Tuning a minibinder against an RNA 2',3'-cyclic phosphodiesterase

The starting design is a helical minibinder of 73 residues, modelled against an RNA 2',3'-cyclic phosphodiesterase from Acidobacteriota, possibly just one domain of that enzyme. All structures and binding outcomes here are computed, and none is measured.

Target sequence: MRLFVALEIPASTRDALRALVAQLAPVCAGARWLRPEGIHLTLKFIGEVSDEAAQNMRAALHQICMPAAVELEFRGWGFFPNARRPQVFWAGVHANAVLEKLADEIDGRLAPRGFKREPREFRPHLTLARFKSGEGLHALQSELVRLEKPSAQSGGASFGKATIEEFHLMQSTLRPTGAVHTTLETFRFVAAPTVSAAGART

Starting binder sequence: MDKLDKLVKILNEIIDVPDEKLKEKIKELRKIVKSIDPKTLKEFYKEYGEKYSQIAEDPKKAREIRDYYRSYL

Predicted starting complex, target first:
């Protein structure tokens, strides 16, 4: 099974991104656009694993607890590695410190179970498209400039905000029409506050 | 289309291709890489992704490298 750990985005954010993609996709034939339901915030890529390894991973993921929710704003866009020869077009993610700590905690708990640590710096984003070629790239970039022109306030268009207390173990299945993602399990990572307990909080 | 644009195209196809087609795409990649000046190729990988340089060399590493980039792209 091909697995990854992710946060889901709100339906309102998904709808805003669907509208953006609808404006951009017609001008850029070189891009393969993700389905709106496939847009997510990846915390950890796992890859191909056995059913037994998946069960061991689930046990480790259940132990994760953070002191607060992840607070997100989805705002702006960009390209990896750069705009001249991009691999990815993405929507920006801005978060409180809990997001990076959660990603690090997942990585650290899975490493002893044989799941390789991520060597790259954590750069949260929402992948919107992957580039097959450079066809239409200049037209895409011209549209993006035009869409930012009316902003008189903050940097970049906002696609909404979220408060997140759960993460998901996801399965990716390749189909002729692209990747399809299925939620295998949902994990709540914020402990309920203890109102009258004599013990320590965790 | 210049040679670096062709290289970007084939690398992005490799990200999406099923495992059974990966060998065919690596063969296509090797032809493109062979046509590019080594200094230019080195600078490209430094900017685009240094692990990509290993895809042409070893089918075993190619799957791992593809999956690494697939999760972040």
């Amino acid at each position: 099974m091909r697995l990854f750990v992710a946060l889901e985005i709100p339906a309102s954010t998904r709808d805003a991104l669907r509208a953006l993609v609808a404006q951009l996709a017609p001008v850029c034939a070189g891009a393969r656009w993700l389905r709106p339901e496939g847009i997510h915030l990846t915390l950890k890529f796992i890859g191909e694993v056995s059913d037994e390894a998946a069960q061991n991973m689930r046990a480790a993921l259940h132990q994760i607890c953070m002191p607060a929710a992840v607070e997100l704003e989805f705002r702006g866009w960009g390209f990896f590695p750069n705009a001249r020869r991009p691999q990815v077009f993405w929507a920006g993610v801005h978060a409180n410190a809990v997001l990076e700590k959660l990603a690090d905690e997942i990585d650290g708990r899975l490493a002893p179970r044989g799941f390789k640590r991520e060597p790259r710096e954590f750069r949260p984003h929402l992948t919107l498209a992957r580039f097959k070629s450079g066809e239409g790239l200049h037209a895409l970039q011209s549209e993006l400039v035009r869409l930012e022109k009316p902003s008189a306030q903050s940097g970049g268009a906002s696609f909404g905000k979220a408060t997140i207390e759960e993460f998901h173990l996801m399965q990716s299945t390749l189909r002729p029409t692209g990747a399809v993602h299925t939620t295998l399990e949902t994990f709540r990572f914020v402990a309920a506050p203890t109102v009258s307990a004599a013990g320590a909080r965790t | 289309m210049d040679k670096l644009d062709k290289l970007v195209k084939i690398l992005n196809e490799i990200i999406d291709v099923p495992d059974e087609k990966l060998k065919e795409k690596i063969k296509e990649l090797r032809k493109i890489v062979k046509s590019i000046d080594p200094k230019t190729l080195k600078e490209f990988y430094k900017e685009y992704g240094e692990k990509y340089s290993q895809i042409a060399e070893d089918p075993k590493k190619a799957r791992e490298i593809r999956d690494y980039y697939r999760s972040y792209l």

The binder sits across strands and loops rich in arginine. On its first helix, L4 and D5 meet the target's R85, N12 lies against F131, and D16 forms salt bridges with R32 and R130. In the middle of the binder, E47 reaches the target's N82, while Y48 and Y52 rest on Q87. The binder's fifth helix and terminal L73 cover the target's F45, V88 and the loop around R120. Each step edits the running best, initially this design, and is compared with it.

What is the net effect of D19R on binding? A predicted loss. D19, on the binder's second helix, has no lasting contact with the target, yet the arginine variant cannot be placed reliably. Contacts don't explain this, though swapping an acid for a base may be unwelcome near so many arginines.

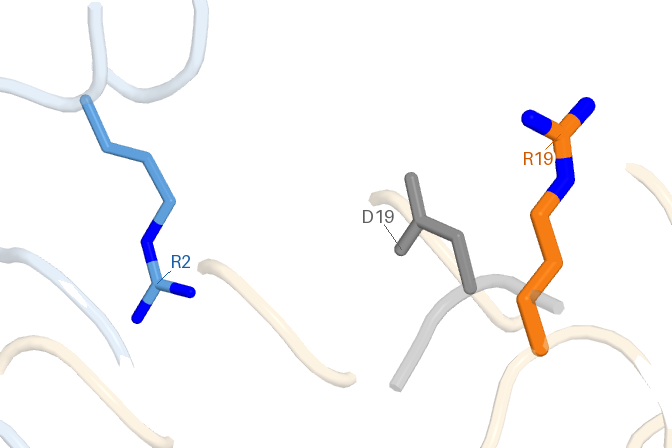
D19R near the target's R2, with the old side chain in gray, the new one in orange and the target in blue. The close-ups each come from a single predicted structure, whose polar contacts are dashed; the text follows the consensus of the predictions, so the two can differ.

Does D67L undermine what the running best does well? Yes, in the prediction it does. D67, on the fifth helix, only grazes the target's R2 and F45. Leucine might suit a phenylalanine neighbour, but it removes a negative charge near R2, and no dependable binding arrangement emerges.

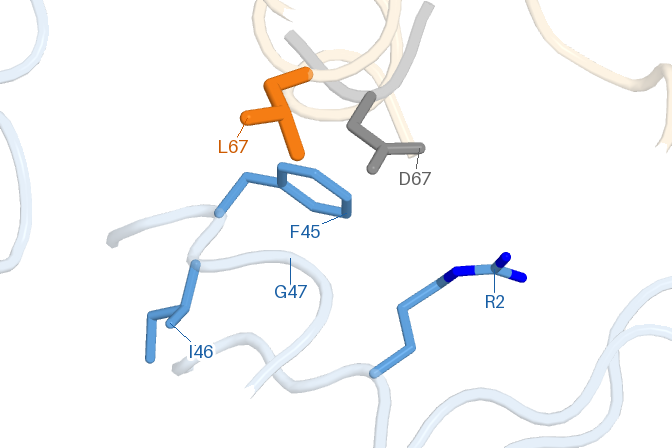
D67L beside the target's R2, F45, I46 and G47.

Does Y68L hurt or help? It hurts predicted binding. The binder's Y68 hydrogen-bonds to the target's E118 and R120 and lies against P119 and R120. Leucine offers neither a hydroxyl nor a flat ring, which may be why the variant's position becomes uncertain.

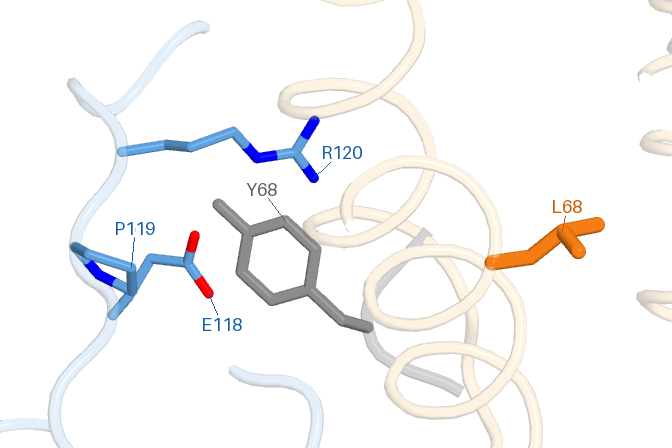
Y68L laid onto the earlier design's pose, with the target's E118, P119 and R120.

Is complex formation favoured or disfavoured by Y72N? Neither, as the computed outcome is about the same. Near the binder's C-terminus, Y72 leans on the target's R120 and makes a backbone hydrogen bond to H125. Asparagine gives up the packing but keeps that bond, suggesting the ring is dispensable in this design. The edit is not carried forward.

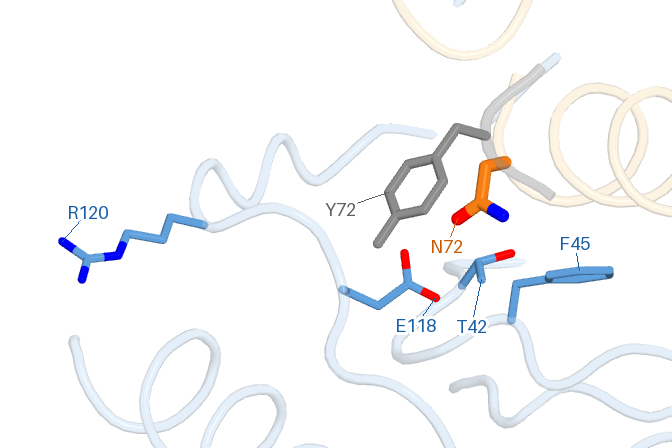
Y72N among the target's T42, F45, E118 and R120.

Gain, loss or no change from Y52E? A modelled loss. Y52, on the binder's fourth helix, both covers the target's Q87 and hydrogen-bonds to it. Glutamate can accept hydrogen bonds but lacks the ring's reach and surface, and the variant finds no convincing fit.

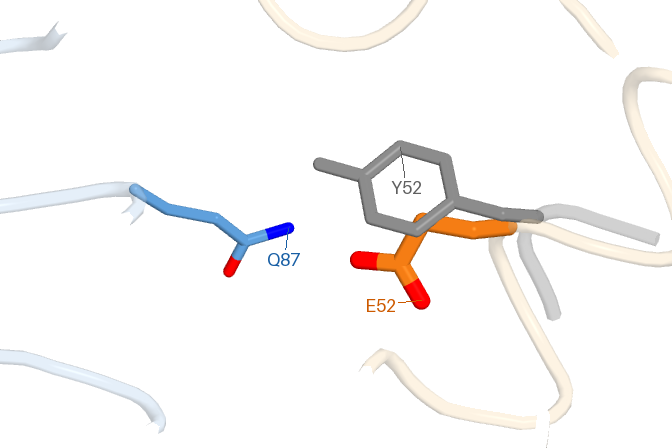
Y52E laid onto the earlier design's pose, beside the target's Q87.

Does D67T make this a better binder? No, it is predicted to be a worse one. Threonine keeps a small polar side chain where aspartate brushes the target's R2 and F45, but the complex no longer resolves clearly. Like leucine, it is uncharged, so polarity alone seems insufficient.

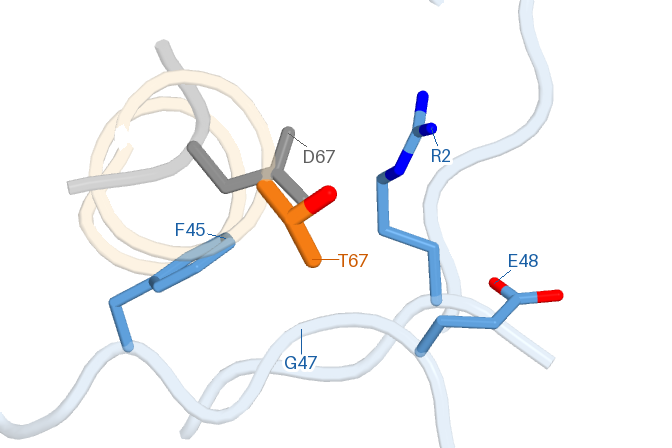
D67T laid onto the earlier design's pose, with the target's R2, F45, G47 and E48.

What does Y48W do to binding overall? It lowers predicted binding. Y48, on the binder's third helix, nestles against the target's R85 and Q87, with a backbone hydrogen bond to Q87. Tryptophan is also aromatic, but leaves the placement in doubt, perhaps because it is bulkier and has no hydroxyl.

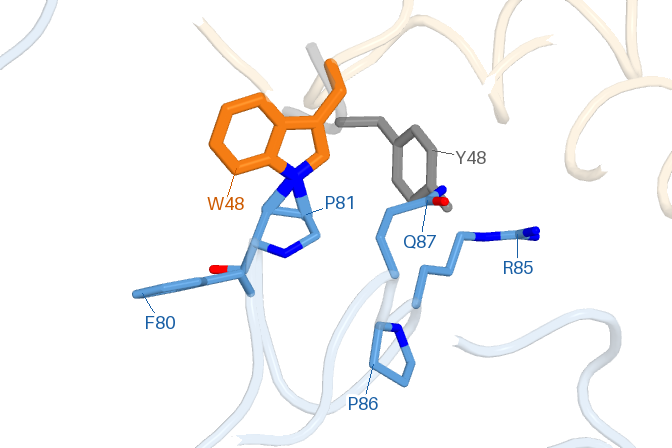
Y48W beside the target's F80, P81, R85, P86 and Q87.

Does K9E undermine the running best? No, it builds on it, with better predicted binding. K9, on the first helix, just skims the target's K132, a like charge. Glutamate settles against the target's S133, and the binder's V8 gains packing on R85. No new salt bridge appears, so the benefit may come from relieved repulsion and a closer-seated helix. The K9E variant becomes the running best.

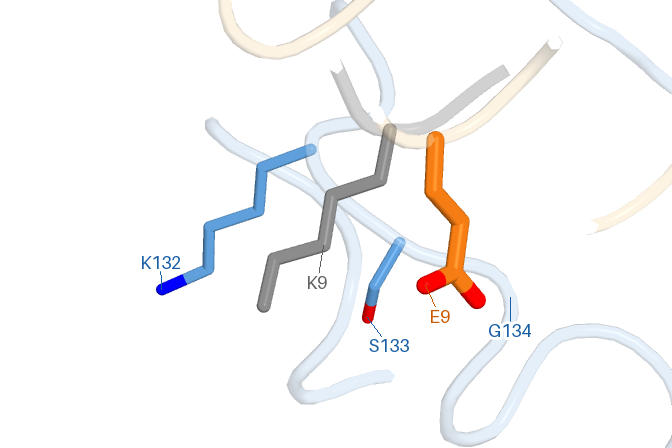
K9E next to the target's K132, S133 and G134.

Does Y68R help or hurt? It hurts, according to the model. In the running best, Y68 only lightly touches the target's E118 and R120. Arginine makes similarly faint contact with F45 and P119, while the binder's K51 ends up near the target's R120, positive against positive. With leucine also losing, the position appears to prefer tyrosine's shape and hydroxyl.

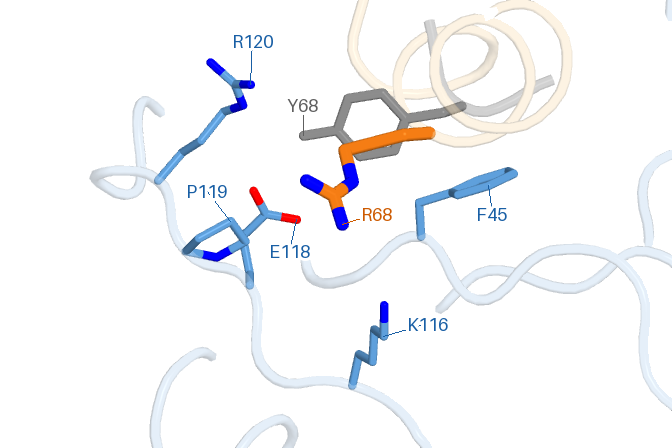
Y68R with the target's F45, K116, E118, P119 and R120.

Does Y48K favour or disfavour the complex? It is predicted to disfavour it strongly. The binder's Y48 now lies against the target's P81 and Q87. Lysine trades that ring for a flexible positive chain near the target's R85, and no trustworthy placement remains. Together with tryptophan, this suggests a site particular to tyrosine.

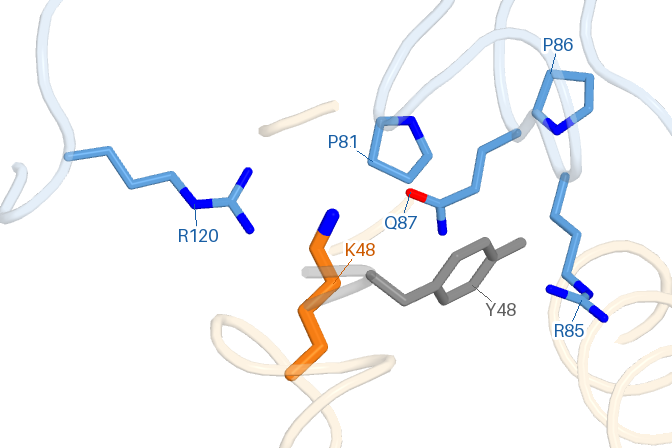
Y48K laid onto the earlier design's pose, with the target's P81, R85, P86, Q87 and R120.

Is Y52L a gain, a loss or no change? A large predicted loss. Leucine is hydrophobic but cannot reproduce tyrosine's hydrogen bond to the target's Q87, and the binder has no clear seat. Glutamate offered polarity alone and leucine greasiness alone, so the site probably wants both.

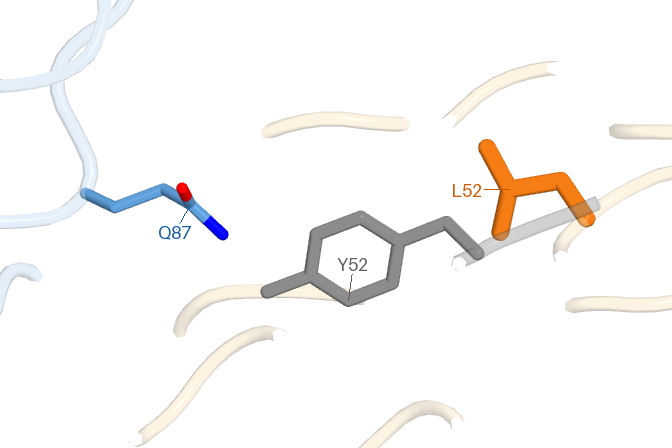
Y52L laid onto the earlier design's pose, beside the target's Q87.

Does E47K make for a better binder? No, a worse one in the model. E47, on the third helix, hydrogen-bonds to the target's N82. Lysine replaces an acceptor with a positive donor beside a loop carrying R84 and R85, a plausible reason the binding arrangement turns uncertain.

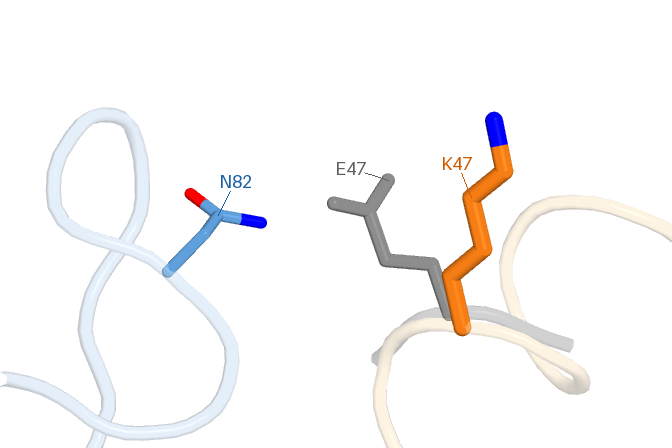
E47K beside the target's N82.

What is the net effect of K51P? A large gain in predicted binding. Neither lysine nor proline at this fourth-helix position holds a contact with the target. The change shows up at the binder's Y48, which gains hydrogen bonds to the target's N82 and the backbone of R85. Proline restricts the backbone and may help position Y48, and removing a positive charge could also contribute. The design with K9E and K51P becomes the running best.

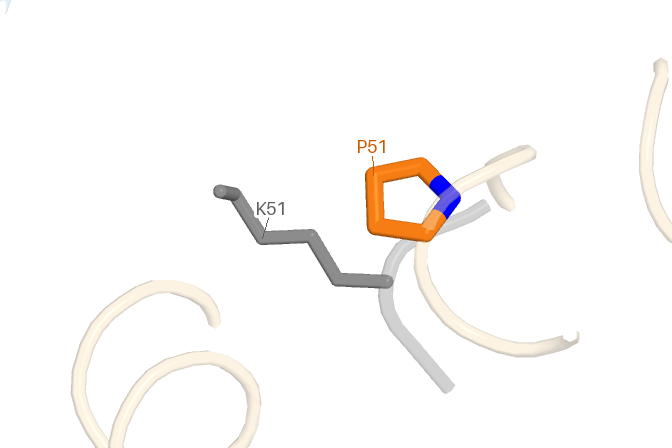
K51P, with no target residue close enough to be drawn.

Does V8F undermine what the running best has going for it? Yes, and the predicted damage is large. V8, on the first helix, sits against the target's R85. Phenylalanine can stack on arginine, but here no reliable complex emerges, likely because the ring needs more room than valine does.

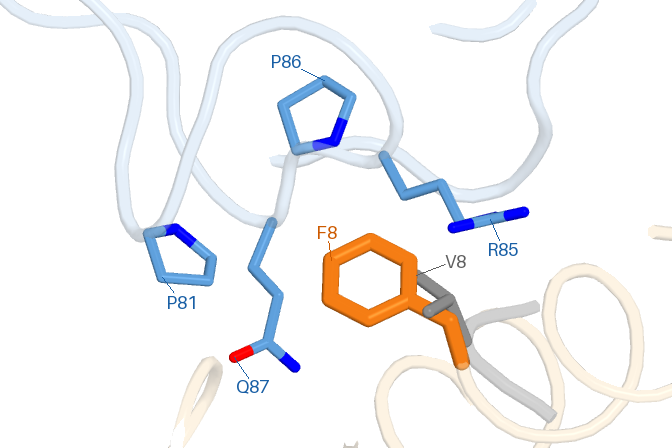
V8F laid onto the earlier design's pose, with the target's P81, R85, P86 and Q87.

Does D67A hurt or help binding? It hurts badly in the prediction. Alanine packs against the target's R2 and F45, which aspartate hardly reaches, and the binder's Y72 gains a backbone hydrogen bond to H125. But the binder's Y68 and Y72 lose their packing on the target's P119 and R120, respectively. Every replacement tried here removes the charge and fares worse, so attraction to R2 may matter even without close contact.

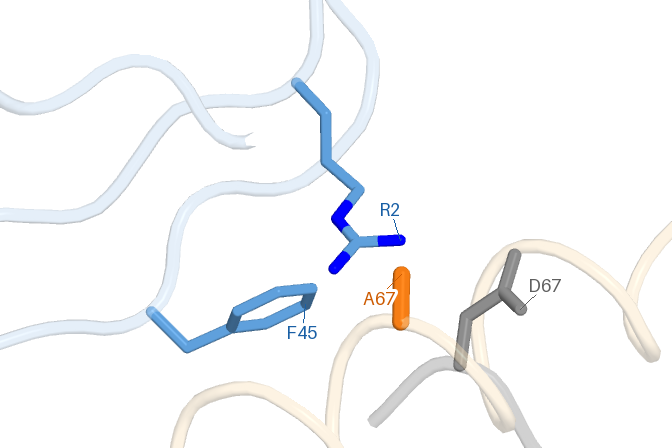
D67A beside the target's R2 and F45.

Is complex formation favoured or disfavoured by Y52I? Heavily disfavoured, as computed. Isoleucine loses tyrosine's hydrogen bond and packing with the target's Q87 and finds no lasting partner. The binder's fifth helix also changes its grip: D67 and R70 gain packing on the target's F45, and Y68 takes over from Y69 against R120 but loses its hydrogen bond to E118. These new contacts apparently cannot make up for the tyrosine.

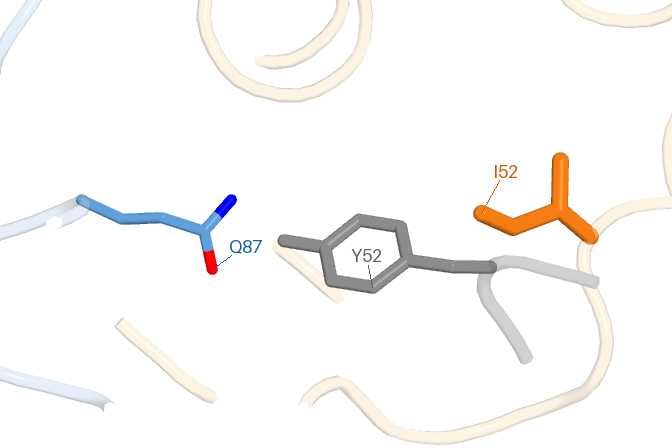
Y52I beside the target's Q87.

The best design overall carries K9E and K51P. It is predicted to bind far better than the start, and its interface is modelled with confidence.

Final binder sequence: MDKLDKLVEILNEIIDVPDEKLKEKIKELRKIVKSIDPKTLKEFYKEYGEPYSQIAEDPKKAREIRDYYRSYL

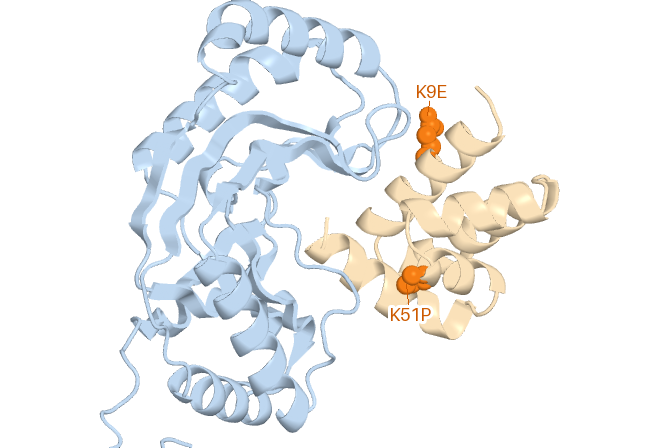
The whole final complex, with the target in pale blue, the binder in pale orange and the side chains that differ from the start as orange spheres.

The predictions favor a binder that holds the target's Q87 and the neighbouring P81 to R85 loop with tyrosines at 48 and 52, supported by an acid at 47 and proline at 51. On the first helix, they favor compact valine at 8 against the target's R85 and glutamate at 9 near K132 and S133. On the fifth, they favor aspartate at 67 near the target's R2 and tyrosine at 68 against its E118 loop, while position 72 tolerated asparagine in the starting design.

Other binder residues contribute in the final model but were never varied, including D2 and D5 at the target's R85, N12 at Q87 and F131, D16 at R32, E64 at K116, Y69 at R120 and L73 at Q87 and V88.

The changes to avoid, on these predictions, are replacing the tyrosines at 48, 52 or 68, adding bulk at 8, neutralising 67, and adding positive charge, which fared worse at 19, 47, 48 and 68 against this arginine-rich site.